The target is an rRNA small subunit methyltransferase F RNA-binding PUA-like domain-containing protein from a Candidatus Woesearchaeota archaeon.

Target sequence: MSGLRNLKVLKSKEVKEIKQLIEKQFGAVVEGNLVFFLNTKENKIFISNQDIGLINFNDFNVNSIGLYLGELYNNEFRPSVEGAQLIAKTATKNILEVSREEALQYLQGKDIEKQTELQGFIILKCGSDIIGSTRKKEGKLLNFFPKQRRLPESVA

Starting minibinder sequence: MEEYPSREEADAALARIVEAVAGGPFDNLDDVLSAAKIVLELADEFKKMSNNPRGVQEATLEIESKKGVIVEFEFAIFPDGRYRIEARRQ

In silico complex, binder last:
């Protein structure tokens, strides 16, 4: 597509590799007739459908478009919040239940002190709610929740 | 933040929003509006696909005119069916 800047439309082989990472890490299938983009400056994966081809790019460049799915990271895939929600639909592993208090702390931008045997990137859920993704480090689950979306902290 | 109770109201607002943020710097507002509508429809589609009824579905469009003016749209669909459209010129 002409008019795309900093975005690479991924070819079938590249899409398959990303889907294989997602399947390996989470046992999940990303379904649909989707178009994948790589933001080459940030290594972020965006997805859309085939209707992107209807956009006339003659008058402007597109720097970002679609649903932010996640980030490529040293041969691993870190889901975004929205990506985690989509992936969790069919995920069979690396899903970790957290308490309401733990979920609130995560949404406030805090690491969660919680033990787990899970390795790699982990999707956090609280009941039916998918909170986002994390990774274990030194006995904590790291906070990747976007700074601009964080809930205010309670005063202790 | 500007929120709309239905897709129909969000679509109507989008035309006004495009004119406000992209008028002048962009030569063809119909093309900008068409792109924004495609991304809004994409957000609807993904909300249905996610099967996560309590989740917010977001999608984005950032465009740049030939003179380097950047306009950014952020769309959100809430569990209760409300739509949010945020747009700004940078």
């Amino acid at each position: 597509m002409s008019g795309l800047r900093n975005l690479k439309v991924l070819k079938s082989k590249e899409v398959k590799e990303i889907k294989q990472l997602i399947e390996k890490q989470f046992g999940a299938v990303v379904e649909g007739n989707l178009v994948f983009f790589l933001n080459t400056k940030e290594n972020k994966i965006f997805i859309s459908n085939q209707d992107i081809g209807l956009i006339n790019f003659n008058d402007f460049n597109v720097n970002s478009i679609g649903l932010y799915l996640g980030e490529l990271y040293n041969n691993e895939f870190r889901p975004s919040v929205e990506g985690a929600q989509l992936i969790a639909k069919t995920a069979t592993k690396n899903i970790l239940e957290v308490s309401r208090e733990e979920a609130l702390q995560y949404l406030q931008g805090k690491d969660i002190e919680k033990q787990t045997e899970l390795q790699g990137f982990i999707i956090l859920k609280c009941g039916s709610d998918i909170i986002g993704s994390t990774r274990k480090k030194e006995g904590k689950l790291l906070n990747f929740f976007p700074k601009q979306r964080r809930l205010p902290e309670s005063v202790a | 933040m500007e929120e709309y109770p239905s897709r129909e109201e969000a679509d109507a607002a989008l035309a006004r929003i495009v004119e406000a943020v992209a008028g002048g710097p962009f030569d063809n507002l119909d093309d900008v509006l068409s792109a924004a509508k495609i991304v809004l429809e994409l957000a609807d589609e993904f909300k249905k696909m996610s099967n996560n009824p309590r989740g917010v579905q977001e999608a984005t469009l950032e465009i740049e005119s030939k003179k380097g003016v950047i306009v950014e749209f952020e769309f959100a669909i809430f569990p209760d069916g409300r739509y949010r459209i945020e747009a700004r010129r940078q």

All structures and binding outcomes described here are computed, and none has been measured.

Trial 1. What happens when the starting binder receives p.Glu45His, p.Val56Gln and p.Ile63His?

Prediction: The variant ranks far lower and docks differently. In the binder's second helix, Glu45 hydrogen-bonds to target Asn49, whereas histidine lies against target Asp51, Ile52 and Ile55. Loop residue Gln56 meets target Glu82, which valine only grazes. In the binder's second strand, His63 still touches target Phe60 and bonds to the backbone of target Asp59, but puts a polar ring at a hydrophobic contact. Any of these could contribute, and the starting design remains the parent.

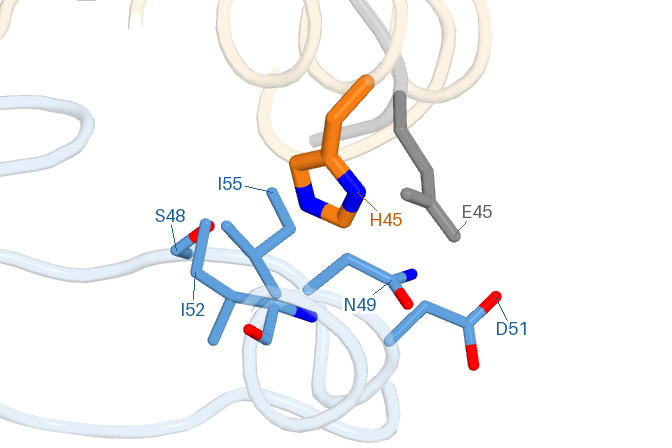
Substitution p.Glu45His near target Asn49, Asp51, Ile52 and Ile55, with the old binder overlaid on the new pose, the old side chain gray, the new one orange and target residues blue. Here and below, any dashes link polar atoms that lie close in one sampled model; the discussion ignores those that don't recur across predictions.

Trial 2. How does p.Glu62Asp, in the binder's second strand, compare?

Prediction: It ranks about level with the parent, which stays. Both residues pair backbone to backbone with target Asn63 and Ser64 and hydrogen-bond to Asn63. Strand pairing relies on main-chain atoms, which probably explains why a shorter acid serves equally well.

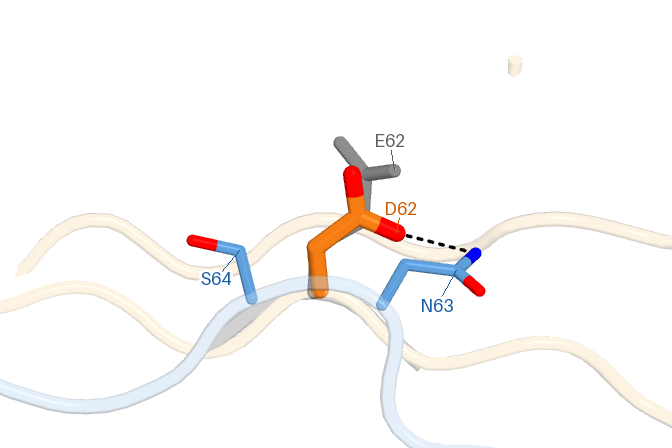
Substitution p.Glu62Asp beside target Asn63 and Ser64.

Trial 3. What does p.Val32Ile do in the binder's second helix?

Prediction: Predicted binding is essentially unchanged, and valine stays. Either branched hydrophobic side chain rests against target Phe60, and the extra methyl group finds no new partner.

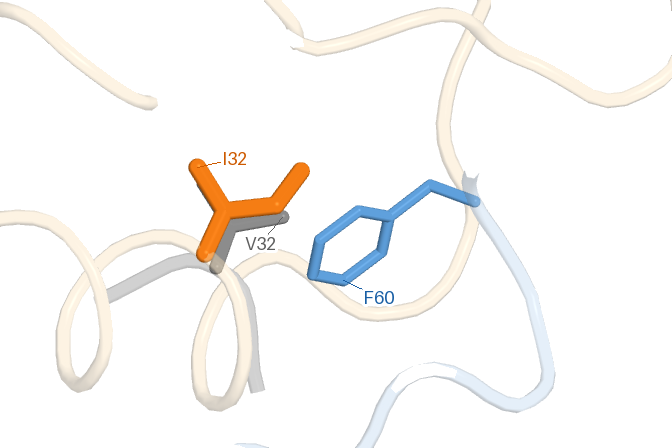
Substitution p.Val32Ile next to target Phe60.

Trial 4. How does the binder's second strand take p.Glu64Met?

Prediction: The variant comes out about even and is not carried forward. Methionine gives up glutamate's hydrogen bond to target Asn63, but keeps the backbone pairing with target Asn61 and leans on that residue. Binder Ile63 also reaches target Val62. The lost bond may be dispensable, or offset by the added packing.

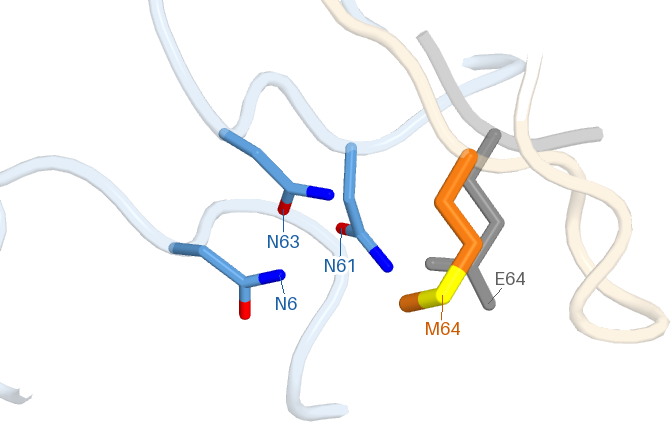
Substitution p.Glu64Met with target Asn6, Asn61 and Asn63.

Trial 5. What follows from combining p.Asp27Tyr, p.Ile38Asp and p.Asn51Tyr?

Prediction: This design comes out far behind in the prediction, with no reliable docking arrangement, so the parent stays. In the parent's loops, Asp27 sits near the like-charged target Asp59, and Asn51 touches target Lys89. Helix residue Ile38 lies against target Asp51, Leu54 and Ile55. An acid there would face both nonpolar groups and another negative charge, a plausible problem, although the tyrosines could also be responsible.

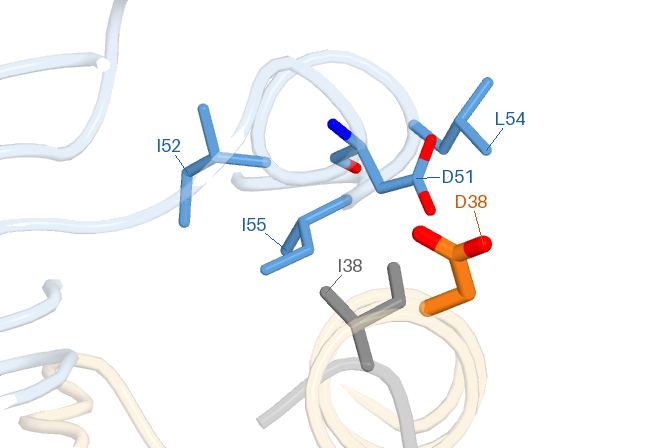
Substitution p.Ile38Asp near target Asp51, Leu54 and Ile55, with the variant overlaid on the parent's pose.

Trial 6. Where do p.Leu42Thr, p.Asn51Trp and p.Ile63Asn leave the binder?

Prediction: Predicted binding is much weaker, and the parent is retained. In the second helix, Leu42 fits against target Ser48, Asn49 and Gly66, while the smaller threonine hydrogen-bonds to Ser48 and the Asn49 backbone. Binder Trp51 meets target Leu107 and Ile131 instead of Lys89, and binder Asn63 hardly reaches target Phe60. The pose shifts, breaking the salt bridge from binder Arg54 to target Asp129. The new hydrogen bonds apparently cannot compensate, but no single cause is isolated.

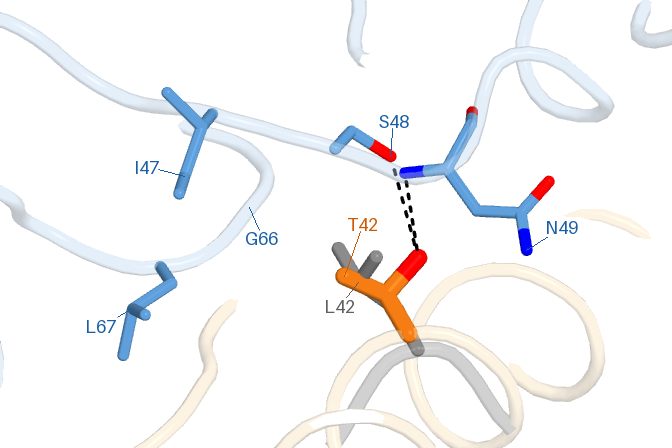
Substitution p.Leu42Thr with target Ser48, Asn49 and Gly66.

Trial 7. What is the effect of p.Asp31Glu, p.Glu45Asp and p.Arg54Asn together?

Prediction: The ranking hardly moves, so the parent stays. In the binder's helix, Glu31 touches target Asn56 without aspartate's hydrogen bond, and Asp45 preserves the bond to target Asn49. In the loop, Asn54 replaces arginine's salt bridge to target Asp129 with hydrogen bonds to target Ser128 and Asp129. Binder Asn28 gains a bond to target Asp59. These polar contacts seem exchangeable, at least as a set.

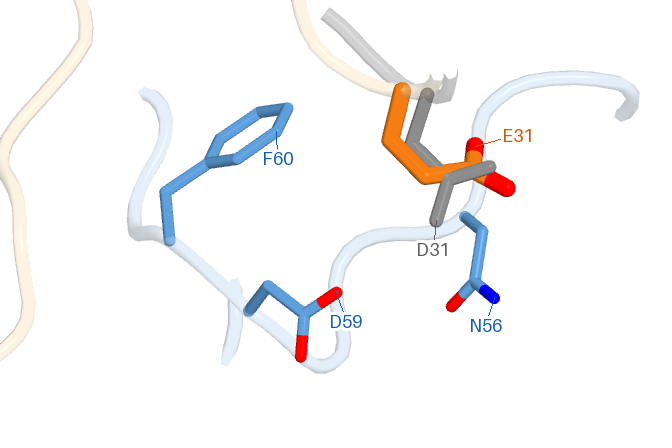
Substitution p.Asp31Glu near target Asn56, Asp59 and Phe60.

Trial 8. How does a binder carrying p.Phe26His, p.Leu42Glu and p.Glu64Arg fare?

Prediction: It ranks far below the parent and is set aside, with no dependable pose in which to read new contacts. In the parent, loop residue Phe26 lies against target Phe60, Leu42 covers target Ser48, Asn49 and Gly66, and Glu64 bonds to target Asn61 and Asn63. Making an aromatic contact more polar, burying an acid and reversing a charge could each be costly.

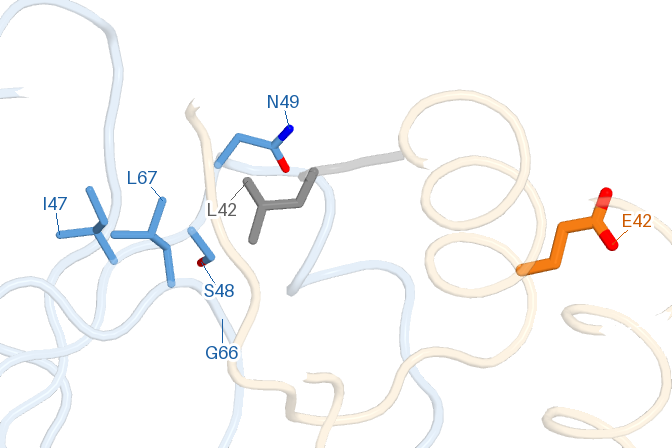
Substitution p.Leu42Glu near target Ser48, Asn49 and Gly66, with the variant overlaid on the parent's pose.

Trial 9. What comes of p.Ile38Val in the binder's second helix?

Prediction: The two designs rank about equally, and isoleucine stays. Valine no longer reaches target Leu54 but still touches target Asp51 and Ile55. Set beside the variant containing aspartate here, this suggests that nonpolar character matters more than exact length.

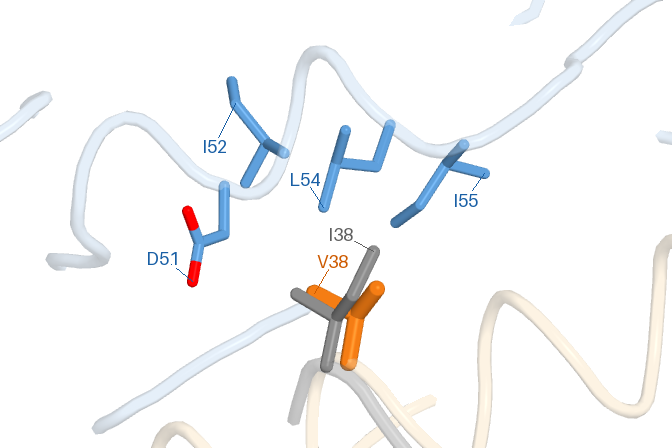
Substitution p.Ile38Val with target Asp51, Leu54 and Ile55.

Trial 10. What do p.Leu42His, p.Asn52Ser and p.Thr60Val do in combination?

Prediction: The variant is predicted to bind more tightly and becomes the parent. Binder His42 lies along target Ile47, Ser48 and Asn49. Its ring offers polarity with more bulk than threonine and without glutamate's negative charge, which may suit this partly polar surface. Loop residue Ser52 hydrogen-bonds to target Gln85, which asparagine only brushes.

In the binder's strand, Val60 keeps threonine's contact with target Phe46 and backbone pairing with target Gly66, and adds contact with target Ser64 and Ile65. A methyl in place of a hydroxyl plausibly suits the aromatic neighbour. Binder Gln57 also gains contacts with target Glu82 and Arg149. The credit belongs to the substitutions jointly.

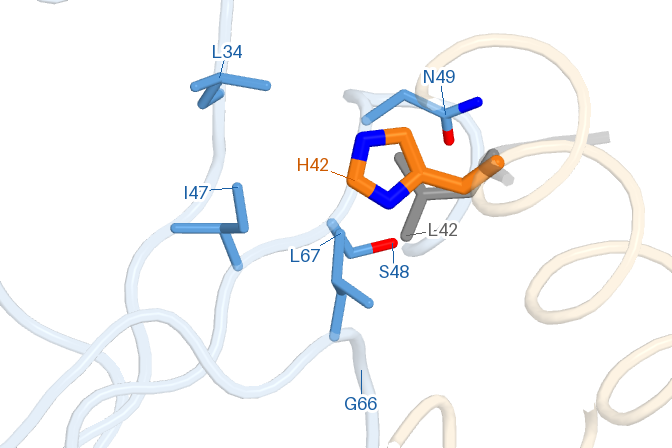
Substitution p.Leu42His with target Ile47, Ser48, Asn49 and Leu67.

Trial 11. How does p.Met49Asn, in the binder's second helix, affect this parent?

Prediction: Predicted binding stays about the same, and methionine is kept. Asparagine loses the hydrophobic contact with target Leu86 but preserves the backbone hydrogen bond to target Lys89. The methionine side chain therefore appears to contribute little.

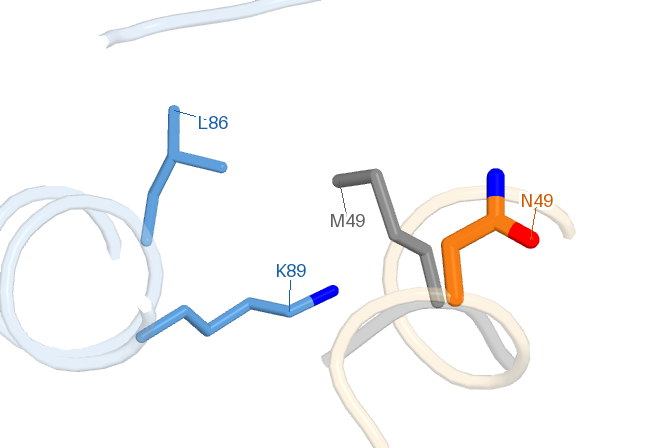
Substitution p.Met49Asn near target Leu86 and Lys89.

Trial 12. What happens with p.Glu58Ser, in the loop before the binder's second strand?

Prediction: The variant comes out behind in the prediction, so glutamate stays. Glu58 forms a salt bridge with target Arg149 and pairs its backbone with target Tyr68, despite lying near the negative target Glu82. Serine hydrogen-bonds to Glu82 but loses both interactions. Together they seem to be worth more than relief from the charge repulsion.

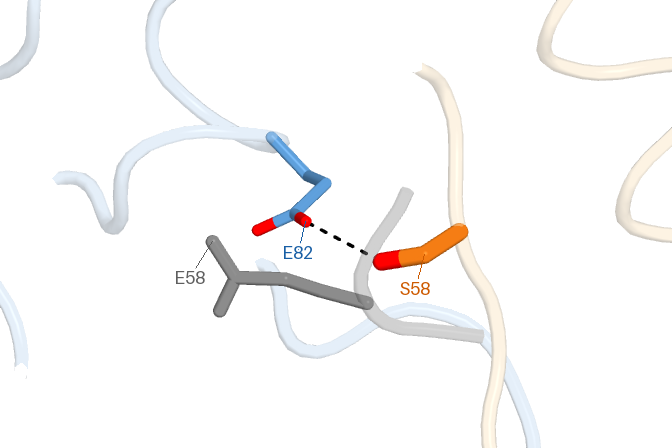
Substitution p.Glu58Ser beside target Glu82, with the old binder overlaid on the new pose.

Trial 13. What does p.Asn28Gly do in the loop before the binder's second helix?

Prediction: This design ranks higher and becomes the parent. Asparagine scarcely touches target Asp59, and glycine only skims target Asp59 and Phe60, so direct contacts do not explain the gain. Elsewhere, binder Asp27 settles against target Asp59, binder Asp31 against target Phe60, and binder Ile38 against target Ile52, while Asp31 loses its hydrogen bond to target Asn56. Glycine's backbone freedom may let the loop and helix seat more comfortably.

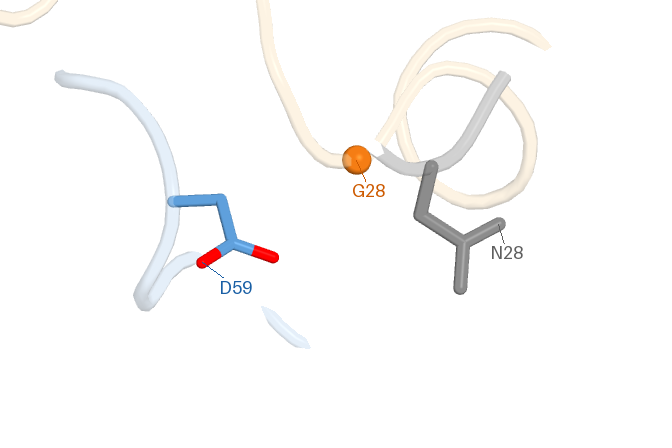
Substitution p.Asn28Gly near target Asp59.

Trial 14. How do the loop substitutions p.Asp27Arg, p.Ser52Tyr and p.Glu58Ile compare with the parent?

Prediction: The variant is predicted to bind much more weakly and is dropped. Binder Arg27 adds a salt bridge to target Asp59. Binder Tyr52 still touches target Gln85, but trades serine's hydrogen bond to it for one to the backbone of target Ile130. Binder Ile58 rests against target Glu82, losing the links to target Tyr68 and Arg149. That loss echoes the serine variant and probably contributes, though the other substitutions may add to it.

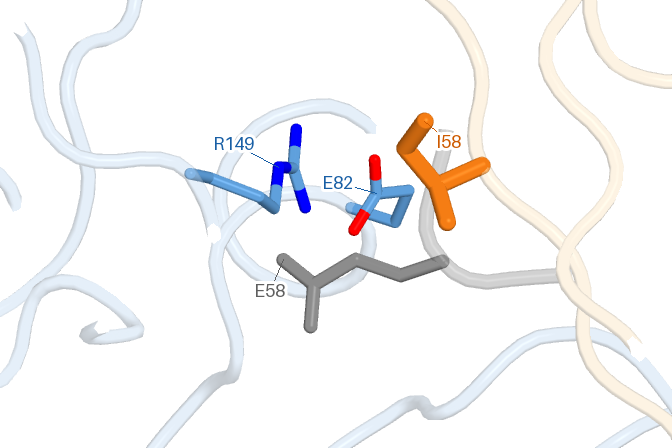
Substitution p.Glu58Ile near target Glu82 and Arg149, with the old binder overlaid on the new pose.

Trial 15. What results from p.Asp31Leu, p.Ala35Ile and p.Val60Thr?

Prediction: Predicted binding is far weaker, and the parent stands. In the binder's helix, Leu31 touches target Ile55 and Phe60, where aspartate touches Asn56 and Phe60. Ile35 extends beyond alanine's contact with target Ile55 to target Phe57 and Ile65. Binder Thr60 keeps its strand pairing and adds a hydrogen bond to target Ser64. However, binder Phe26 and Val32 both lose target Phe60. The larger side chains may wedge the helix away, though the return to threonine could also matter.

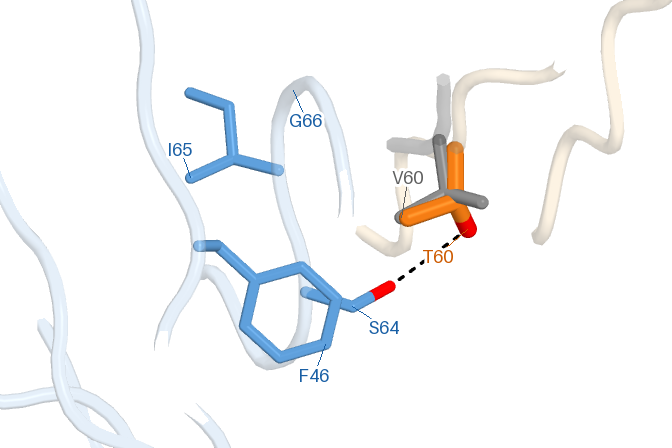
Substitution p.Val60Thr with target Phe46, Ser64, Ile65 and Gly66.

The best design overall comes from trial 13 and carries p.Asn28Gly, p.Leu42His, p.Asn52Ser and p.Thr60Val. It ranks far higher than the start, and its interface is predicted with confidence.

Final sequence: MEEYPSREEADAALARIVEAVAGGPFDGLDDVLSAAKIVLEHADEFKKMSNSPRGVQEAVLEIESKKGVIVEFEFAIFPDGRYRIEARRQ

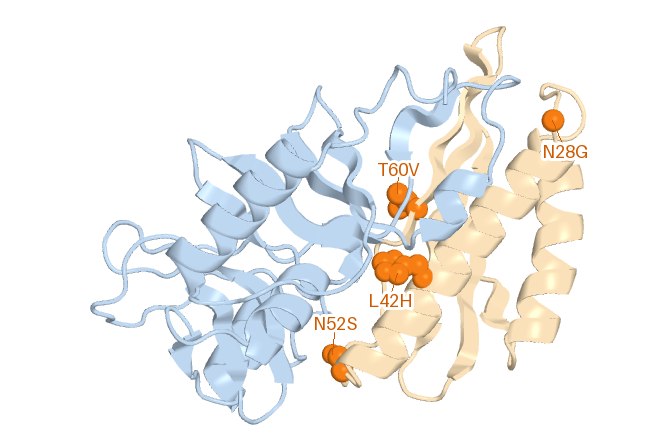
The final complex, with the target pale blue, the binder pale orange and the side chains that differ from the start as orange spheres.

The predictions favor a binder that pairs a strand with the target and lays a helix alongside. Binder positions 60, 62 and 64 supply backbone hydrogen bonds along the target stretch from Asn61 to Gly66, and the side chains at 62 and 64 tolerate the changes tried singly. Binder Phe26, Val32 and Ile63 form a hydrophobic cluster around target Phe60. In the helix, a small Ala35 and a branched, nonpolar residue at 38 cover target Ile55.

The predictions also favor glycine at binder position 28, an acid at 58 facing target Arg149, and His42, Ser52 and Val60 as a set. The binder's polar contacts at 45 and 54 and its side chain at 49 appear more adaptable.

The clearest thing to avoid is losing binder Glu58. Evidence from combined substitutions also argues, less firmly, against acids at binder positions 38 and 42, polar residues at 26 and 63, and bulky hydrophobic residues at 31 and 35. A new hydrogen bond or salt bridge does not ensure stronger predicted binding when the surrounding fit is disturbed.